The target, ribosomal protein S17 from Sordariomycetes: MSSPVAKAARRVTTELRGVVVSAGLMEKTVKVRVGGQKWNKTVNKWFADPKHYLVHDPNSSLRTGDIVSIAPGWPTSQHKRHVIKEIIAPYGVPASERPPVPTLEERIADYEAKKAAKDERRADRRQEEENKRREEKRLVNEKKEAKRQAWEEAQQKHKLDTSTSDVD

The starting binder, a nanobody: EVQLVESGGGLVQAGGSLRLSCAASGSTFGPGVRRWYRQAPGKQRELVASINHQGYIDYVDSVKGRFTISRDNAENTLYLQMNSLKPEDTAVYYCWDLYQVPDFYDYWGQGTQVTVSS

Predicted starting complex, target first:
Amino acid sequence: MSSPVAKAARRVTTELRGVVVSAGLMEKTVKVRVGGQKWNKTVNKWFADPKHYLVHDPNSSLRTGDIVSIAPGWPTSQHKRHVIKEIIAPYGVPASERPPVPTLEERIADYEAKKAAKDERRADRRQEEENKRREEKRLVNEKKEAKRQAWEEAQQKHKLDTSTSDVD
Amino acid sequence: EVQLVESGGGLVQAGGSLRLSCAASGSTFGPGVRRWYRQAPGKQRELVASINHQGYIDYVDSVKGRFTISRDNAENTLYLQMNSLKPEDTAVYYCWDLYQVPDFYDYWGQGTQVTVSS
């Protein structure tokens, strides 16, 4: 059994090959069937055991029937853990006449740009919330100061009234 | 199980022509995409031409108009007609095929040397 580091390295570099069995049902997502085999102990034989993967197709380059290479990608959702790497055998129209499949470098750059934009929006929201808290605290303090000043003015007026006014 | 054998390479002067052949021996089962690649000394192997099962053809820009890929399904043979050869075309040329058993595997020929002298 591979070490955790070897498993991680294999995930990043390991590719699978299969056929696109559905495209266009979900936004920028295709389903790819990858062949496989499973040992059946009852009859002591290998049987077909194909597996299906949900694959991210960011430029909608894939068509049903395409033979493709897919690789583990950065998570795009809980269920979509693979991304298109290459169209090996396009069904019909050549790959050169389709929206291009992004290179690894392009995907990384796009991911980093999106992450930076998201982090910036979070930072802006935190600053805005902090500014609101400061403003609320300032308003509360101004109200307290106004009450204190009003109380002091009332106290000063009371002293003047008792000192200079007749009781009246 | 499947062997790909290239032939037709050699030495030719600039402006000349060569026709490469790639015969596939044994049983073939796959999606029908066939390709030629080439690798010049010190460079990465590059795609030259591709033809799919429906007859759609694609070429690298540097050979468009000069090279023609074709195939003969009855003879199980892939061809590359190379005209107006340039010294830049000097490389080892490889035949490529894709098979499914049950996963997809690519098979490569041993390569044939093409040398274009000025």

The site combines target strands (R17 to V19, I67 and E86 to A89) with target loops (G35, G36 and P90 to S96). It offers nonpolar side chains, backbone groups that can form hydrogen bonds, and a few charges. Numbering runs sequentially along each chain and follows no antibody scheme.

All structures and outcomes here are computed predictions, and none has been measured. The starting nanobody, which cannot be placed reliably on the target, serves as the first running best.

## Mutant 1: N52T

What happens when N52T puts a small, branched threonine into the binder's CDR2?

Result: The change is predicted to be deleterious, and the start remains the running best. Neither version has a dependable placement on the target, so there are no contacts to explain the difference.

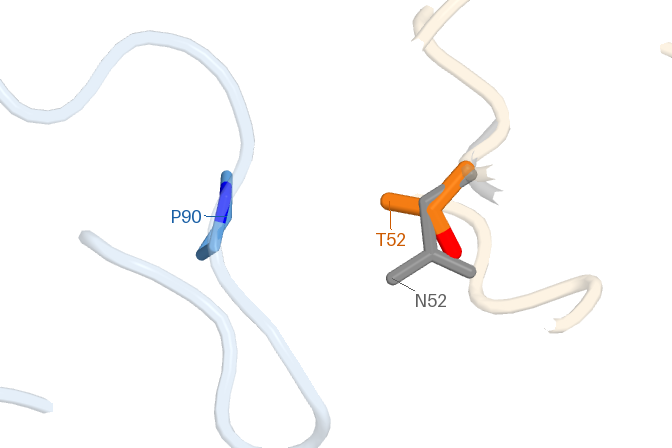
N52T beside target P90, with the old side chain in gray, the new one in orange and the target in blue. Only one of the repeated predictions is pictured each time, with dashes for its possible hydrogen bonds; only those that persist from model to model count as bonds in the text.

## Mutant 2: R35K, H53R, Y56I

How does the nanobody fare with R35K in CDR1, plus H53R and Y56I in CDR2?

Result: The modelled interface improves, and this mutant becomes the running best. The binder now takes up a defined position. Its K35 hydrogen-bonds to the backbone of target I88, and its I56 rests against target G92, while R53 finds no lasting partner. Glycine leaves the target backbone exposed, which may suit a compact nonpolar neighbour like isoleucine. The three changes arrive together, however, so none can take sole credit.

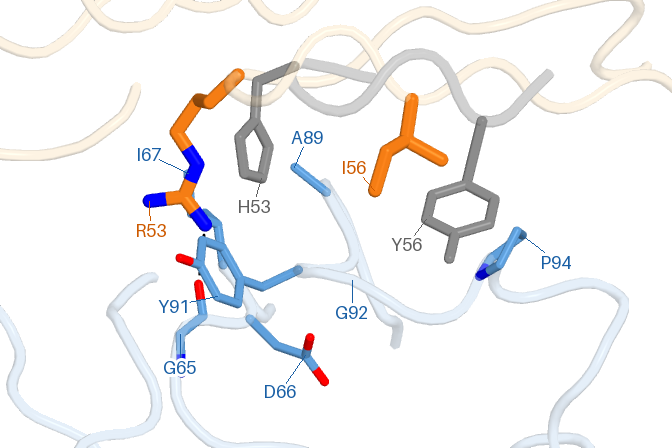
Y56I and H53R, with target residues including I67, Y91, G92 and P94.

## Mutant 3: G32R, L98V, V101F

What follows if G32R adds a long, charged side chain to CDR1, while L98V and V101F redistribute nonpolar bulk in CDR3?

Result: The combination is expected to hurt badly and is set aside. In the running best, binder L98 lies against target I67 and I88, whereas binder G32 and V101 make no steady contact. The mutant has no reliable placement. A shorter valine may fail to reach the two isoleucines, though the other changes could also contribute.

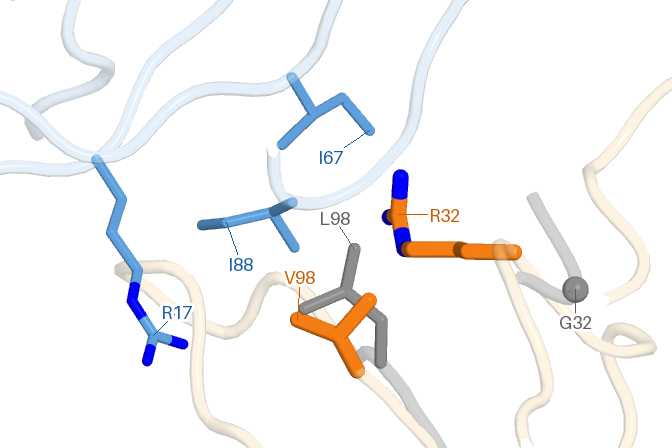
L98V and G32R near target R17, I67 and I88.

## Mutant 4: P102G

Does it matter if P102G trades a rigid proline in CDR3 for a flexible glycine?

Result: The change is predicted to be neutral, so the running best keeps its proline. Binder P102 sits against target Q37, while the glycine only grazes target G35. The Q37 contact seems to be worth little, or the added flexibility makes up for its loss.

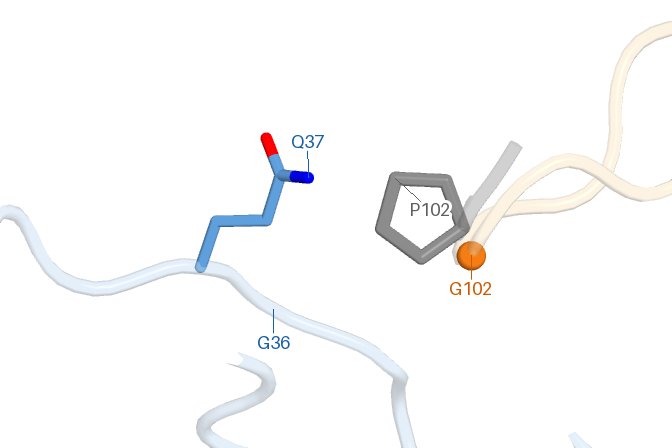
P102G beside target G36 and Q37.

## Mutant 5: D58K, F104M

What comes of reversing a CDR2 charge with D58K and removing a CDR3 ring with F104M?

Result: This mutant is predicted to bind much more weakly and is dropped. Binder D58 had touched target P94 and hydrogen-bonded to both the backbone and side chain of target S96. Binder F104 had covered target R17, G18, V19 and I67. No convincing complex remains. Lysine cannot accept hydrogen bonds as aspartate does, and methionine lacks a flat face, so either change could be responsible.

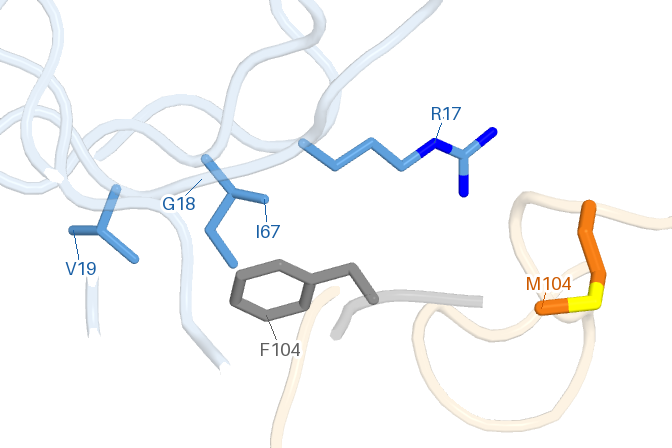
F104M with target R17, G18, V19 and I67.

## Mutant 6: V33P, F104Y

Suppose F104Y keeps the ring and adds a hydroxyl, while V33P places a proline in CDR1. What then?

Result: The modelled interface deteriorates, and neither change is kept. Binder V33 had met target A89, and binder F104 the patch around target V19, but the mutant's position is uncertain. Proline may distort CDR1, or the hydroxyl may fit poorly against that patch.

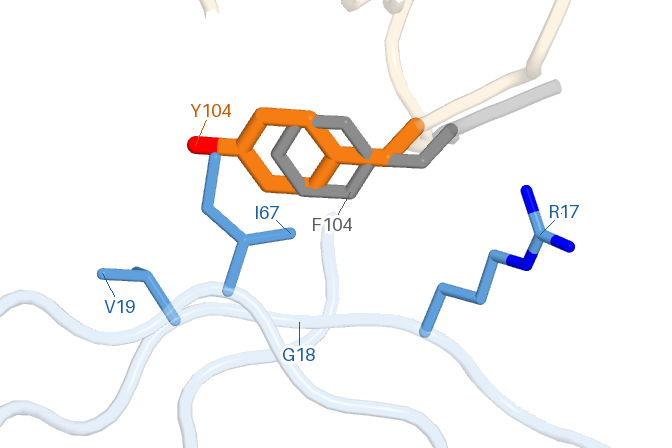
F104Y with target R17, G18, V19 and I67.

## Mutant 7: N52T, L98V, P102G

How do N52T in CDR2 and L98V and P102G in CDR3 behave together?

Result: They are predicted to be strongly deleterious, leaving the running best as it is. Binder N52 had hydrogen-bonded to the backbone of target P90, while binder L98 met target I67 and I88 and binder P102 met target Q37. The mutant cannot be placed with confidence. Since P102G alone is neutral, suspicion falls on the other two changes or on the combination.

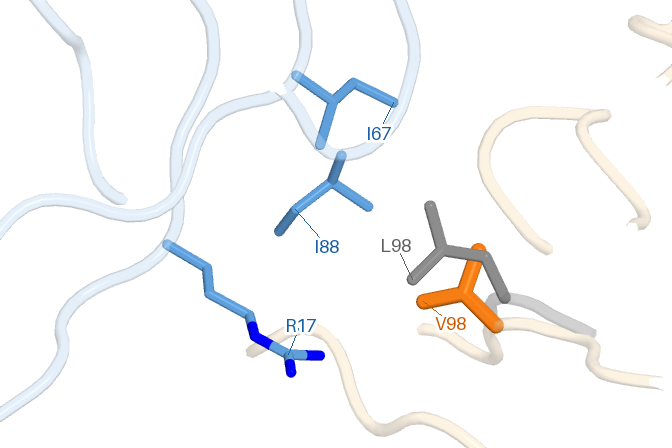
L98V near target R17, I67 and I88.

## Mutant 8: G32R, N52T, L98V

And if N52T and L98V are joined by G32R in CDR1 instead?

Result: This set is also expected to hurt severely and is discarded. Without a settled position, there is no evidence that the binder retains its hydrogen bond to target P90 or its packing against target I67 and I88. Every mutant carrying L98V so far has fared very poorly, which suggests a common cause without isolating it.

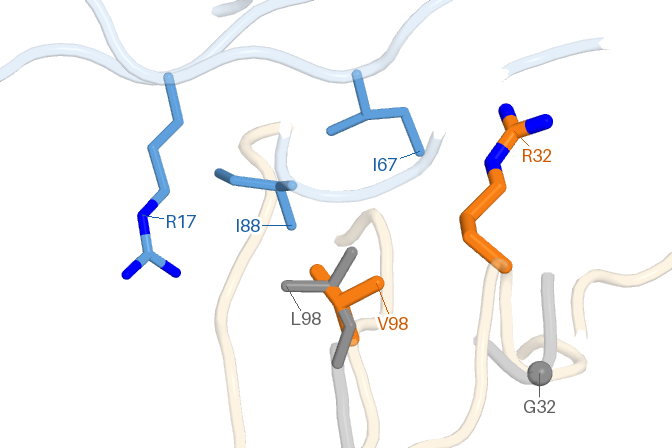
L98V and G32R with target R17, I67 and I88.

## Mutant 9: R53T, Q54S, Y105H

What is the effect of three smaller side chains, R53T and Q54S in CDR2 and Y105H in CDR3?

Result: The modelled interface deteriorates sharply, and the running best stands. Binder Q54 had leaned on target Y91 and hydrogen-bonded to the backbone of target G92. Binder Y105 only brushed target R17, and binder R53 had no steady partner. Serine's shorter reach is one plausible reason that the mutant loses its defined position, but the three effects cannot be separated.

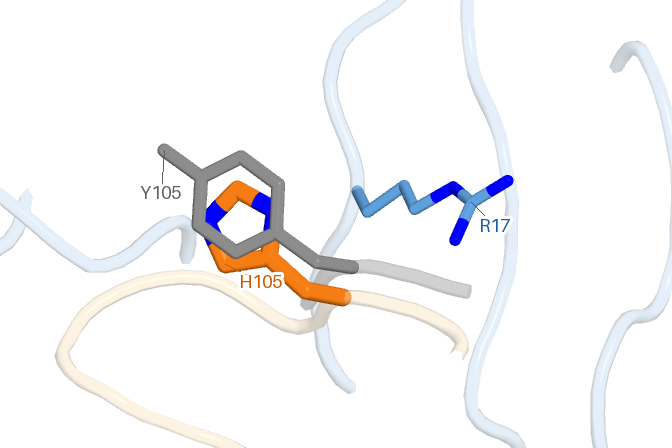
Y105H beside target R17.

## Mutant 10: F104N

What does F104N do alone, putting a small polar amide in place of the CDR3 ring?

Result: Binding is predicted to be far weaker, so phenylalanine stays. Its ring had spanned target R17, G18, V19 and I67, and with asparagine the whole binder lacks a reliable placement. Here the cause is a single change, and the likely lesson is that this strand surface needs broad nonpolar cover.

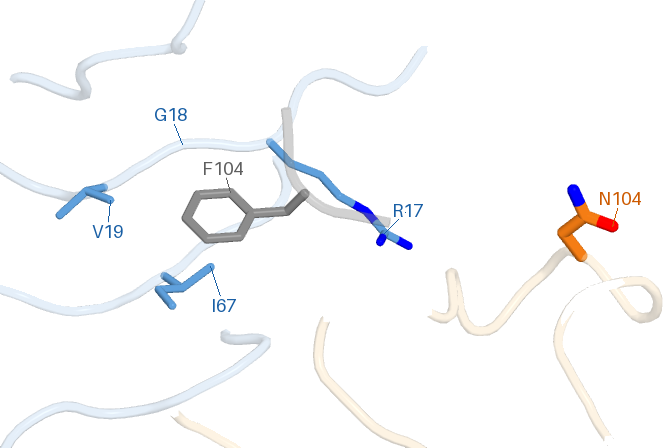
F104N with target R17, G18, V19 and I67.

## Mutant 11: N52T, P102G

What happens when N52T and P102G are made as a pair, with binder L98 left in place?

Result: The pair is predicted to be beneficial, and both changes enter the running best. Binder T52 gives up asparagine's hydrogen bond to the target P90 backbone and nestles against target A89 and P90, nonpolar residues that may suit its methyl group. Binder G102 leaves target Q37 and skims target G35. The binder also shifts, so that its D58 reaches target A95 while its W96 and L98 no longer press on target I88.

Because P102G alone is neutral, threonine appears to help in this setting, although it hurts in the starting nanobody. Mutant 7 differs from this one only by L98V, which now identifies that change as damaging.

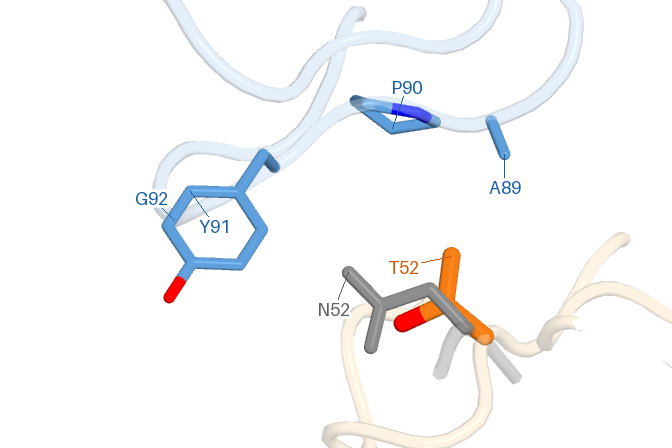
N52T with target A89, P90, Y91 and G92.

## Mutant 12: G32R

How does G32R in CDR1 fare as the only change?

Result: This mutant is predicted to bind more tightly and takes over as the running best. Glycine had no steady contact, whereas arginine lies against target I67, and binder W96 regains its packing with target I88. Arginine has a long hydrocarbon stem beneath its charged tip, which may be what suits the isoleucine. Its poor showing in mutants 3 and 8 therefore probably reflects the accompanying changes.

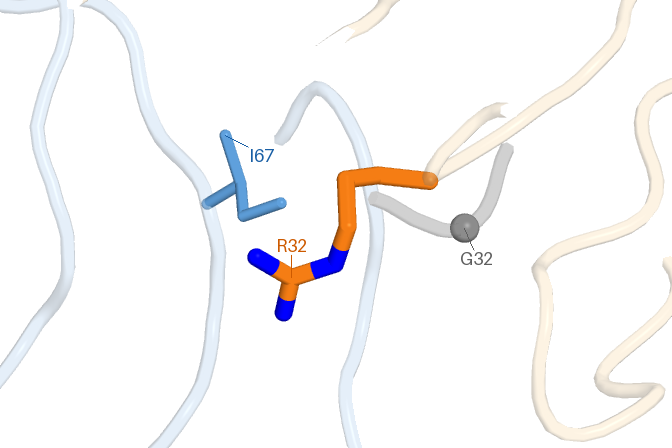
G32R beside target I67.

## Mutant 13: D58L, L98Q, D103N

What if D58L makes a CDR2 position nonpolar, while L98Q and D103N put amides into CDR3?

Result: The changes are expected to hurt greatly, and none is carried forward. Binder D58 had hydrogen-bonded to the backbone of target A95 and S96 and to the S96 side chain, bonds that a leucine side chain cannot make. Binder L98 had only light contact with target R17, I67 and I88, as did binder D103 with target G35 and G36. Losing the aspartate's bonds may explain why no clear complex forms, though position 98 is also sensitive.

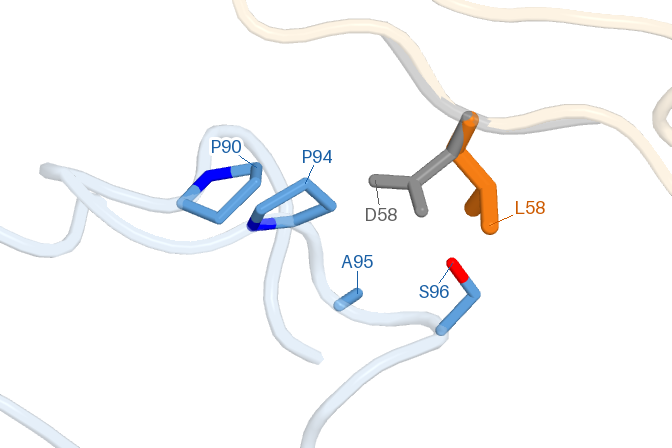
D58L with target P90, P94, A95 and S96.

## Mutant 14: D103H, D106Y

How does CDR3 respond when D103H and D106Y replace two acids with rings?

Result: The pair is predicted to be highly deleterious and is not adopted. Binder D106 had formed a salt bridge with target R17, while binder D103 hardly reached target G35 and G36. The mutant has no dependable position. Tyrosine cannot supply the negative charge that pairs with arginine, a reasonable explanation that this double change cannot confirm.

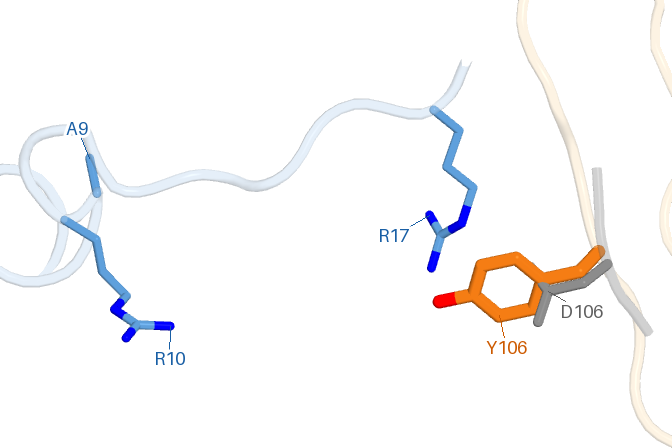
D106Y with target A9, R10 and R17.

## Mutant 15: F104I

What happens when F104I exchanges the CDR3 ring for a branched side chain that is still nonpolar?

Result: Predicted binding weakens, and the running best keeps F104. The binder still has a defined position, but isoleucine covers only target R17 and G18, losing V19 and I67. Elsewhere, binder R32 and Q54 gain hydrogen bonds to the backbone of target G65 and G92 respectively, and binder I56 reaches target P90. Against that, binder T52 loses its packing with target A89, and binder D106 with target R17. Nonpolar character seems insufficient without the ring's breadth.

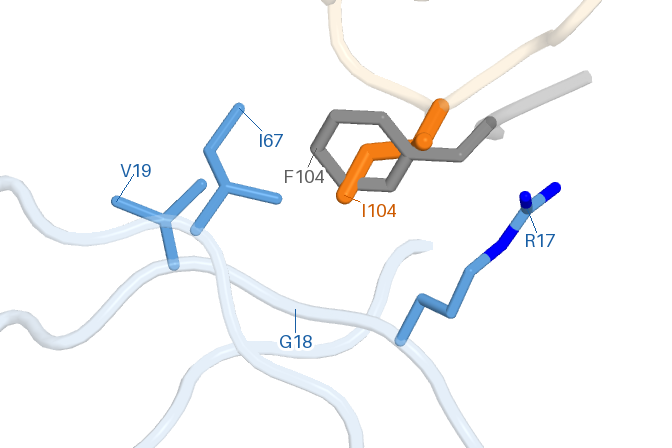
F104I with target R17, G18, V19 and I67.

## Mutant 16: Q54I, D103E, D106G

Where does Q54I in CDR2 lead when combined with D103E and D106G in CDR3?

Result: The modelled interface deteriorates severely, so the running best is unchanged. Binder Q54 had rested on target Y91, and binder D106 had paired with target R17. The mutant cannot be positioned reliably. D103E preserves the charge at a marginal contact, but glycine removes the salt-bridging group. As in mutant 14, this points toward D106 without testing it alone.

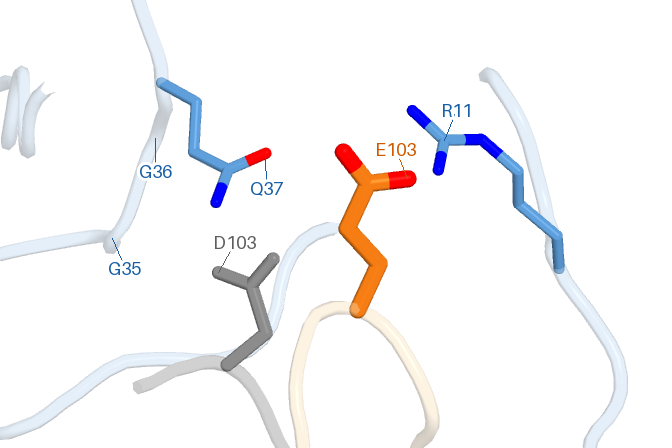
D103E with target R11, G35, G36 and Q37.

## Mutant 17: K35R, I56S, D58E

What results from restoring the CDR1 arginine with K35R, alongside I56S and D58E in CDR2?

Result: This mutant is predicted to bind far more weakly and is set aside. Binder K35 had hydrogen-bonded to the target I88 backbone, binder I56 had covered target G92 and P94, and binder D58 had bonded to target A95 and S96. No trustworthy placement survives. Serine offers little nonpolar surface, and the other two changes keep their charge but alter their reach, so any of the three could spoil the fit.

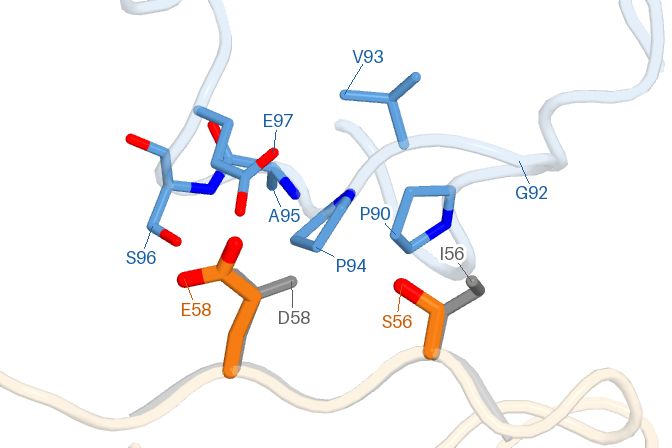
D58E and I56S along the target loop, including G92, P94, A95 and S96.

## What the target wants

The overall best is mutant 12: EVQLVESGGGLVQAGGSLRLSCAASGSTFGPRVRKWYRQAPGKQRELVASITRQGIIDYVDSVKGRFTISRDNAENTLYLQMNSLKPEDTAVYYCWDLYQVGDFYDYWGQGTQVTVSS

It carries G32R, R35K, N52T, H53R, Y56I and P102G. It is predicted to be far better than the start, although confidence in its modelled interface is only moderate.

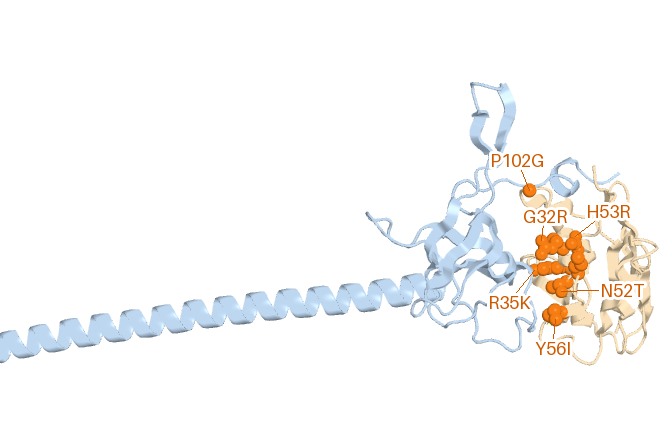
The whole final complex, with the target in pale blue, the binder in pale orange and the side chains that differ from the start as orange spheres.

On the target strands, the predictions favor broad nonpolar cover. The clearest case is binder F104 over target R17, G18, V19 and I67. Binder R32 adds a long side chain against target I67, binder V33 meets target A89, and binder W96 meets target I88. Leucine is favored over valine at binder position 98, although its light contacts in the final complex do not explain why.

Along the target stretch from A89 to P94, the favored design uses the compact binder side chains T52 and I56, with binder Q54 against target Y91. Polar anchors complete the interface: binder K35 to the target I88 backbone, binder D58 to target A95 and S96, and binder D106 to target R17. Support for these anchors comes only from combined changes, so their individual worth is less certain.

The predictions argue against a smaller or polar side chain at binder position 104 and against shortening L98. More tentatively, they favor leaving the binder's aspartates at 58 and 106 unchanged.